An acidic helix with greasy patches poses an awkward problem for a binder. Its carboxylates need charged or hydrogen-bonding partners to replace the water they lose on burial, while the leucines and methionines between them suit nonpolar company. The site here, on ribonuclease Z from Flavobacterium, was just such a helix, with a strand and a loop alongside. The binder was a nanobody of 113 residues. Nothing was measured experimentally: the structures and binding effects are all computational predictions.

The target: MKVEAHGHTNILKDTQGDLTAFIMKVSHEHKSFSDKNLVVDLSAHQSLTKKHLIEFTPLCRMHSKGKKSFVIVCENVNFTEMPKELVVVPTRQEALDLIEMDEIERDLGF

The starting nanobody: DVQLQASGGGSVQAGGSLRLSCVASQNIEDFRYLGWYRQVPGSQRERVALIGKGPELLAGSVEGRFTISRDNAKNSIYLQMNNLKPEDSAVYYCRAVLNFPYWGQGTQVTVSS

Predicted structure:
Amino acid sequence: MKVEAHGHTNILKDTQGDLTAFIMKVSHEHKSFSDKNLVVDLSAHQSLTKKHLIEFTPLCRMHSKGKKSFVIVCENVNFTEMPKELVVVPTRQEALDLIEMDEIERDLGF
Amino acid sequence: DVQLQASGGGSVQAGGSLRLSCVASQNIEDFRYLGWYRQVPGSQRERVALIGKGPELLAGSVEGRFTISRDNAKNSIYLQMNNLKPEDSAVYYCRAVLNFPYWGQGTQVTVSS
């Protein structure tokens, strides 16, 4: 797992190719990430499906309790029919754009 | 599913103005954010402007020249582009984000020297 800090956001990238192990590792270490927004970068994975992404739902809920954004970066997935709590975008830049808007709205009380 | 219809592109001389419109097929109050991106051939799409429930976010290169707005009654957002420069020439895309992004068809903006 690779961790890159970008201001109030950590970008977590799976380097091992085992998505279940990645989710378990981030969940186990979540206290270390709970004070920042999270981007989960899955761009190195190919052939991911809706079922794969739904497995992030418990981690997303746990992170959102701290009022920090959680965004998945994943290309080549059908974005329709995703659970509403799972925010999925195709690029890191789009994830950072959404997080910037989320932070402004939280700071203003929206 | 969600459809976004962009219009208002065209050709204009440097220093001129254009107004882009985007109409959504559903109530725009349902979206987390709406906005405009632009793309020059061979490059990635870049953010131009986003609008949320309250705040707006403009790219530094267009701040002071472009204004984004929304009209909830018309399910529309607008991009008012003033003092246009040749570097603003691109295909402009309307974008809406619910839990993932939707794209409209592009509208071409061409600014001549």

Positions are numbered sequentially along each chain, with no antibody numbering scheme. In the starting model, the nanobody's CDR1, CDR2 and part of its framework met the target helix, which carries E94, D97, L98, E100, M101, D102, I104, E105 and L108. CDR3 also reached the target's strand at V87 to V89 and the loop before it. Every swap below was made in the nanobody and judged against the baseline, the best design up to that point.

The first round was K53R, in CDR2, and predicted binding held. The lysine had hydrogen-bonded to the target's E105 through its backbone, which arginine could do equally well. The new side chain also leaned against the target's F110, to no evident benefit, and K53 stayed.

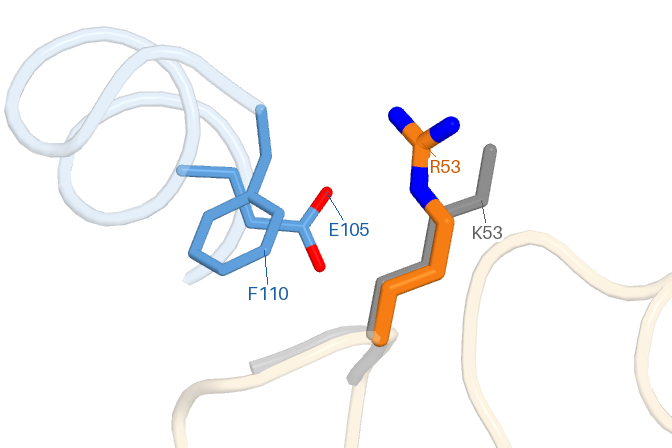
K53R beside the target's E105 and F110, with the old side chain in gray, the new one in orange and target residues in blue. Here and below, any dashes link polar atoms that lie close in one sampled model; a bond that most other predictions lack is treated as absent in the text.

Next came L57K, also in CDR2, which was predicted to bind about the same as the baseline. Leucine had rested against the target's E100 and M101. Lysine kept the E100 contact and added a salt bridge to it, but let go of M101, which the nanobody's P55 picked up. Trading nonpolar contact for a charge pair apparently came out even, and the baseline was unchanged.

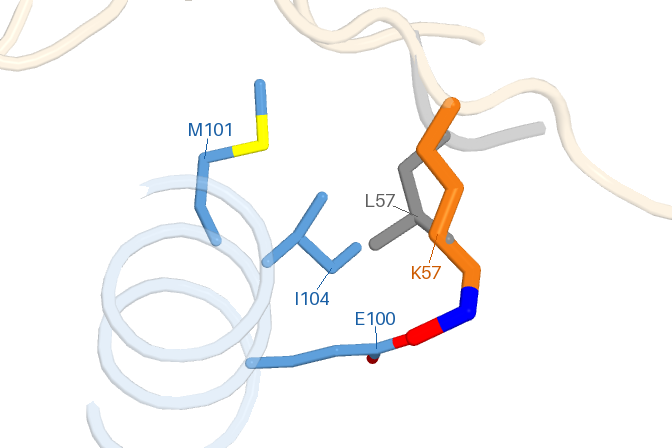
L57K with the target's E100, M101 and I104.

Under F100E, in CDR3, computed affinity held steady. The phenylalanine had covered F79 and T80 in the target's loop, whereas glutamate reached only F79. Elsewhere, the nanobody's Y37 lost its hydrogen bond to the target's D97. The contacts don't explain why these losses cost so little. The swap was not kept.

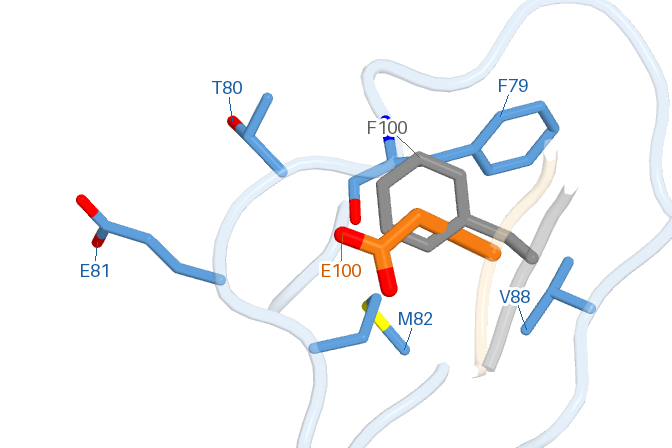
F100E with the target's F79 to M82 and V88.

The R32N swap in CDR1 seemed to do nothing to predicted binding. Arginine had formed a salt bridge with the target's D102, while the shorter, neutral asparagine merely grazed E105. That bridge may have been worth little, as is common for charge pairs that compete with water. R32 remained.

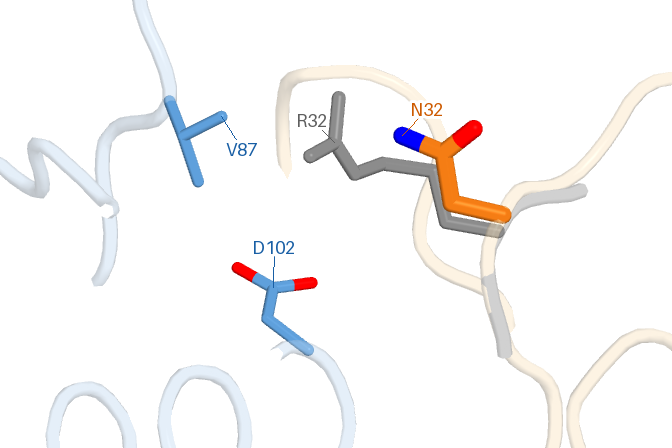
R32N with the target's V87 and D102.

Adding G54L to CDR2 was expected to make binding no different. Glycine had only brushed the target's E105 and F110, and leucine made real contact with the F110 ring. Meanwhile the nanobody's K53 lost its backbone hydrogen bond to E105, and its P55 came away from the target's L108. The gain and losses may have cancelled, and the baseline stood.

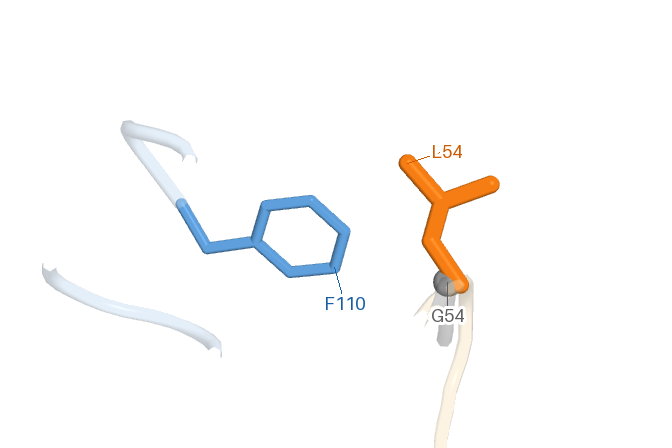
G54L next to the target's F110.

With L50I put into CDR2, modelled affinity for the target held. Leucine had touched both D97 and M101 on the target helix. Isoleucine, which branches closer to the backbone, kept just M101, suggesting that the nonpolar partner was the more useful one. Leucine stayed.

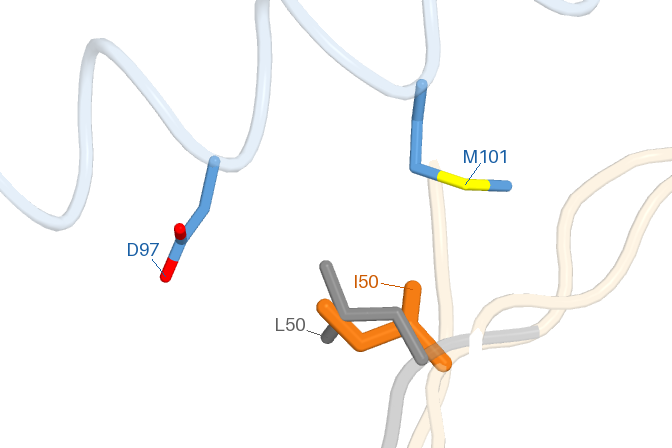
L50I with the target's D97 and M101.

Binding with F100Q was likewise predicted to hold. Glutamine gave up the phenylalanine's contact with the target's T80, but stayed against F79 and hydrogen-bonded to its backbone. Together with the glutamate result, this suggested that a long polar side chain could stand in for the ring. The baseline did not move.

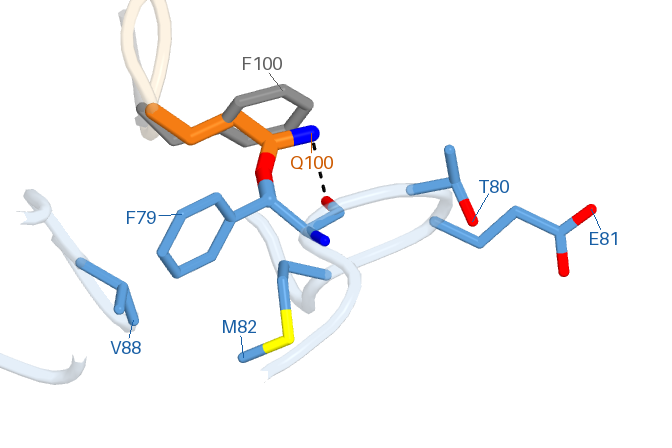
F100Q with the target's F79 to M82 and V88.

Relative to the baseline, P101G in CDR3 probably bound better, according to the prediction. Proline had sat against the target's V89, and glycine only skimmed V88. The nanobody's F100 gained contact with the target's N78, while its N99 lost a hydrogen bond to the backbone of P83. That exchange hardly explains a gain. Proline restricts the backbone and glycine frees it, so perhaps CDR3 settled more comfortably beside the strand. This design became the baseline.

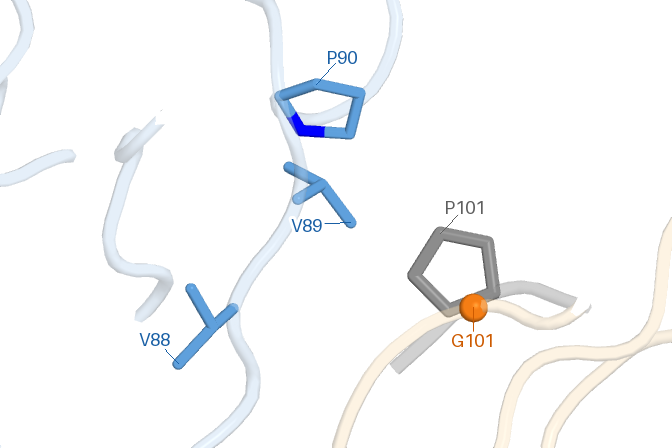
P101G with the target's V88, V89 and P90.

Under R32H in CDR1 together with L57I in CDR2, predicted affinity went down sharply. Arginine had been touching the target's V87 and pairing with D102, and leucine had lain against E100 and M101. The variant could not be placed on the target with any confidence, so there were no trustworthy new contacts to read. Each position had tolerated a different swap earlier, and neither change can be blamed alone. Both were dropped.

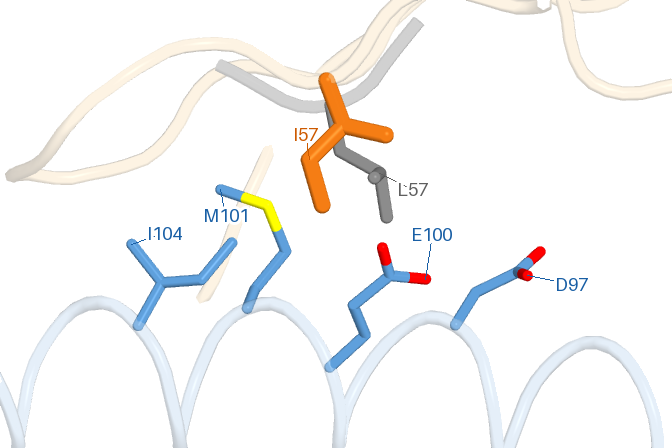
L57I with the target's D97, E100, M101 and I104.

The next round paired R95H with V97L, both in CDR3, and the change seemed to help predicted binding. Histidine replaced the arginine's salt bridge to the target's E94 with a hydrogen bond. Leucine, like valine before it, sat against the target's L98. Nearby contacts shifted too, with the nanobody's R32 moving from the target's V87 to L98, and its K53 taking over from P55 at F110. A compact polar group beside a longer nonpolar one may have fitted this spot better, though the credit can't be divided. Both swaps were carried forward.

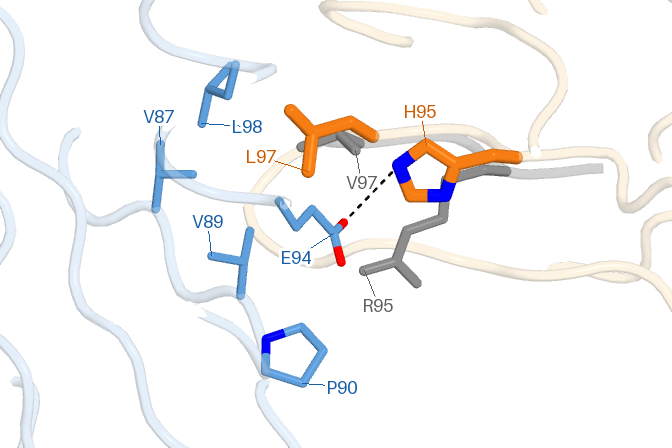
R95H and V97L with the target's V87, V89, P90, E94 and L98.

Adding K53R to this baseline was expected to leave binding no different. Arginine kept the lysine's backbone hydrogen bond to the target's E105 and its contact with F110, and added a salt bridge to E105. The neighbouring G54, however, lost its own backbone hydrogen bond to that glutamate. Once again an extra charge pair brought no net gain, and lysine stayed.

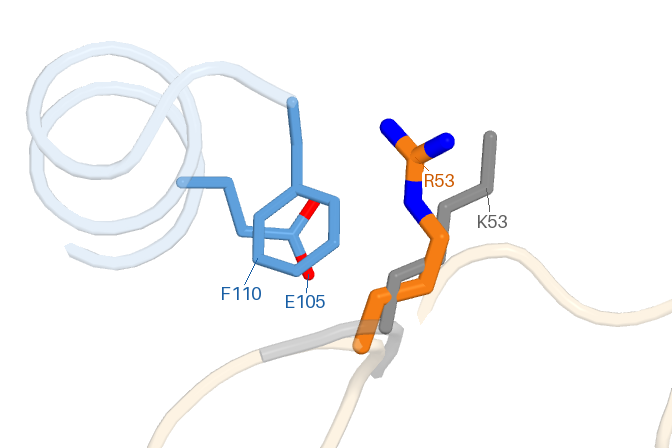
K53R with the target's E105 and F110.

When G54S went into CDR2, computed affinity fell. Glycine's backbone had been hydrogen-bonding to the target's E105, whereas serine lay against F110 instead. The nanobody's Y33 also lost contact with E105, and its R32 with the target's L98. Serine may have nudged the binder off this end of the helix. But the larger leucine had been tolerated on the starting design, so simple crowding is a poor explanation. Glycine was retained.

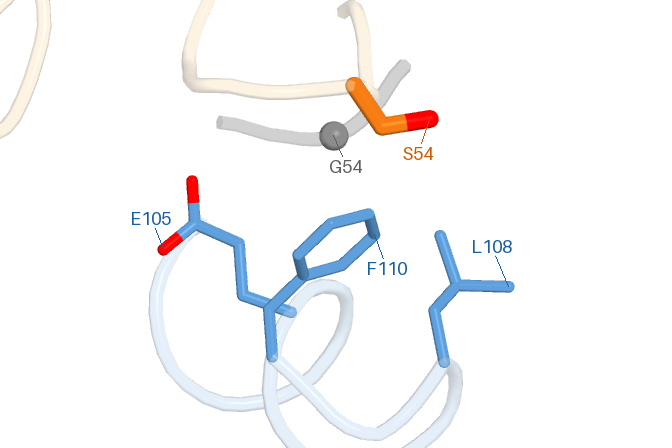
G54S with the target's E105, L108 and F110.

Binding with L97F, in CDR3, was predicted to improve. Leucine had reached only the target's L98, while phenylalanine spanned L98 on the helix and V87 on the strand. The nanobody's R32 lost contact with L98 and its G54 lost the hydrogen bond to E105, but covering more nonpolar surface with a broad ring plausibly outweighed both. The F97 design became the baseline.

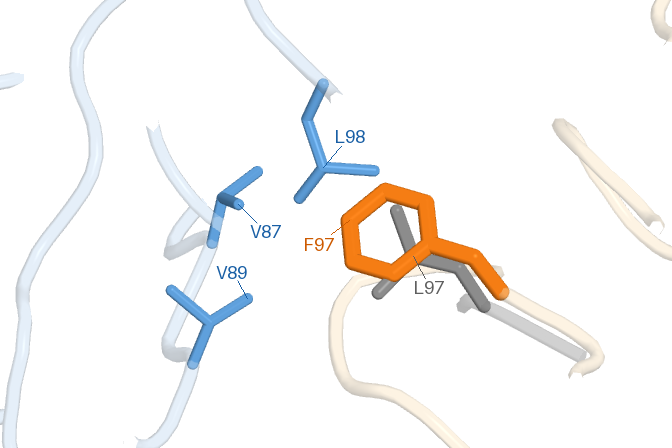
L97F with the target's V87, V89 and L98.

Relative to that baseline, H95R combined with F100I probably bound worse in the model. Restoring arginine in CDR3 turned the hydrogen bond to the target's E94 back into a salt bridge. Isoleucine only skimmed the target's F79, M82 and V88, where phenylalanine had rested on F79 and T80. Losing F79 is a plausible cause, since the tolerated glutamate and glutamine both kept it, but the arginine could also have contributed. Neither swap was kept.

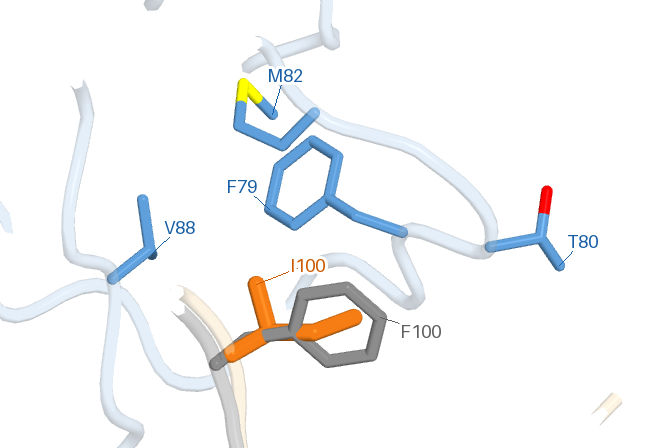
F100I with the target's F79, T80, M82 and V88.

Under Y33N, in CDR1, predicted affinity went down. Tyrosine had lain across the target's L98, M101, D102 and E105, hydrogen-bonding to both the side chain and the backbone of D102. Asparagine made only glancing contact with L98 and M101, and the nanobody's L50 lost M101 too. The amide was presumably too short to do the tyrosine's job, and the swap was discarded.

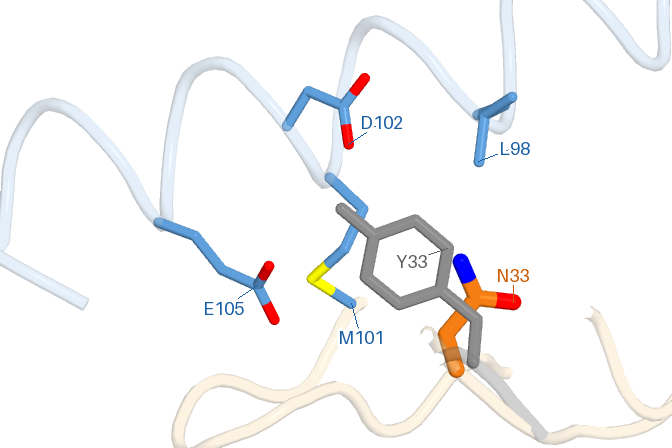
Y33N with the target's L98, M101, D102 and E105.

The L57F swap in CDR2 seemed to hurt badly, with a large drop in predicted binding. Leucine had by now been nestling against the target's E100, M101 and I104, but phenylalanine scarcely reached E100 and M101. The nanobody's K53 also lost its hold on E105 and F110, and its Y33 slipped off E105. A rigid ring may have dislodged CDR2 where a flexible lysine had been able to adapt. L57 stayed.

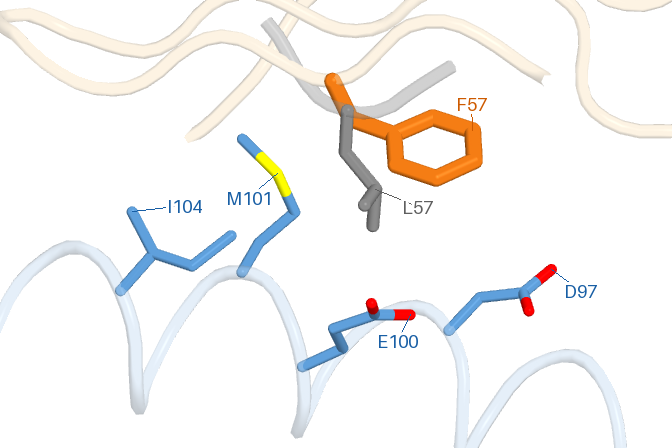
L57F with the target's D97, E100, M101 and I104.

Adding Y33H was expected to make binding weaker. Of the tyrosine's target partners, histidine kept only L98, and the hydrogen bonds to D102 disappeared. The nanobody's L57 also came off the target's M101. A smaller polar ring apparently lacked the reach, so the baseline stood.

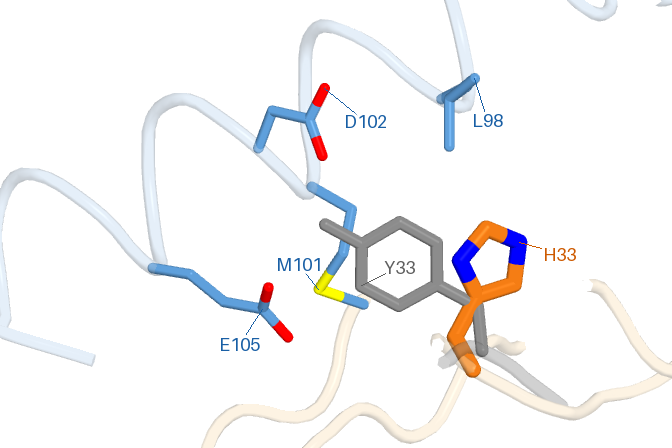
Y33H with the target's L98, M101, D102 and E105.

When Y33T went in, modelled affinity fell. Threonine also touched only the target's L98, its hydroxyl sitting much closer to the backbone than tyrosine's and making no bond to D102. The nanobody's L50 and L57 both lost M101, and L57 lost I104, hinting that the tyrosine helped seat its neighbours. The swap was set aside.

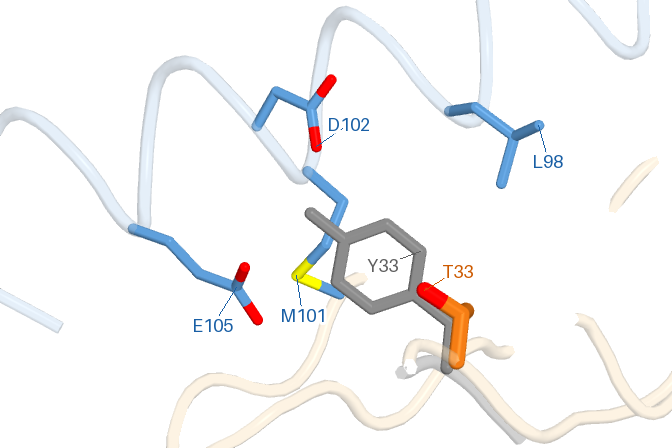
Y33T with the target's L98, M101, D102 and E105.

Binding with Y33L was predicted to worsen. Leucine preserved contact with the target's nonpolar L98 and M101, but missed E105 and had no way to hydrogen-bond to D102. Nonpolar contact alone did not seem to be enough, and tyrosine stayed.

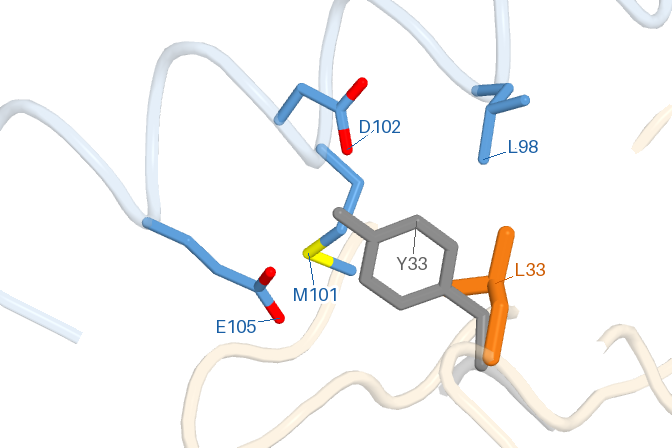
Y33L with the target's L98, M101, D102 and E105.

The best design overall was therefore the one from the L97F round. It differed from the start by R95H, V97F and P101G, all in CDR3, and was predicted to bind far better, with a confidently modelled interface.

The final nanobody: DVQLQASGGGSVQAGGSLRLSCVASQNIEDFRYLGWYRQVPGSQRERVALIGKGPELLAGSVEGRFTISRDNAKNSIYLQMNNLKPEDSAVYYCHAFLNFGYWGQGTQVTVSS

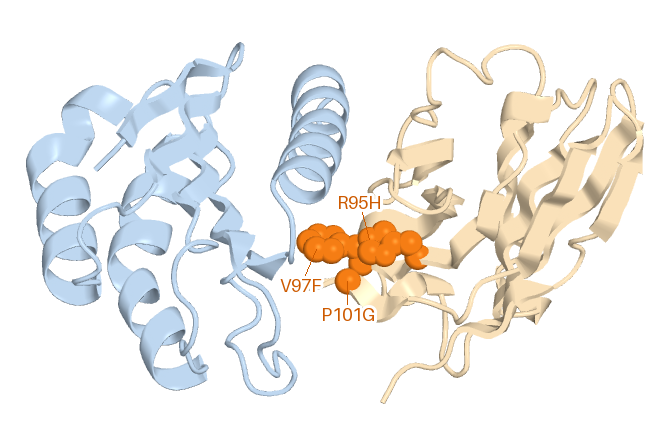
The final complex, with the target in pale blue, the nanobody in pale orange and side chains that differ from the start as orange spheres.

For this target, the predictions favor aromatic rings in particular places. Binder position 33 wanted tyrosine, which covered the helix's L98 and M101 while hydrogen-bonding to D102, and every smaller replacement was predicted to bind worse. Position 97 favored phenylalanine, bridging the target's L98 and V87. Glycine was preferred over proline at 101, and histidine at 95, facing the target's E94, was part of a favorable pair. Position 100 accepted phenylalanine or a long polar side chain that still reached the target's F79.

Along the helix, the models favor keeping aliphatic side chains at binder positions 50 and 57, against the target's M101. The nanobody's Y37 and R47 met the target's D97, R47 also paired with E100, and N99 bonded backbone to backbone with V88, though none of these was varied. The predictions argue against phenylalanine at 57, serine at 54, and the pairs R32H with L57I and H95R with F100I. Despite all the acid on this surface, extra salt bridges brought no predicted gain, and side chains that fitted its shape appeared to matter more.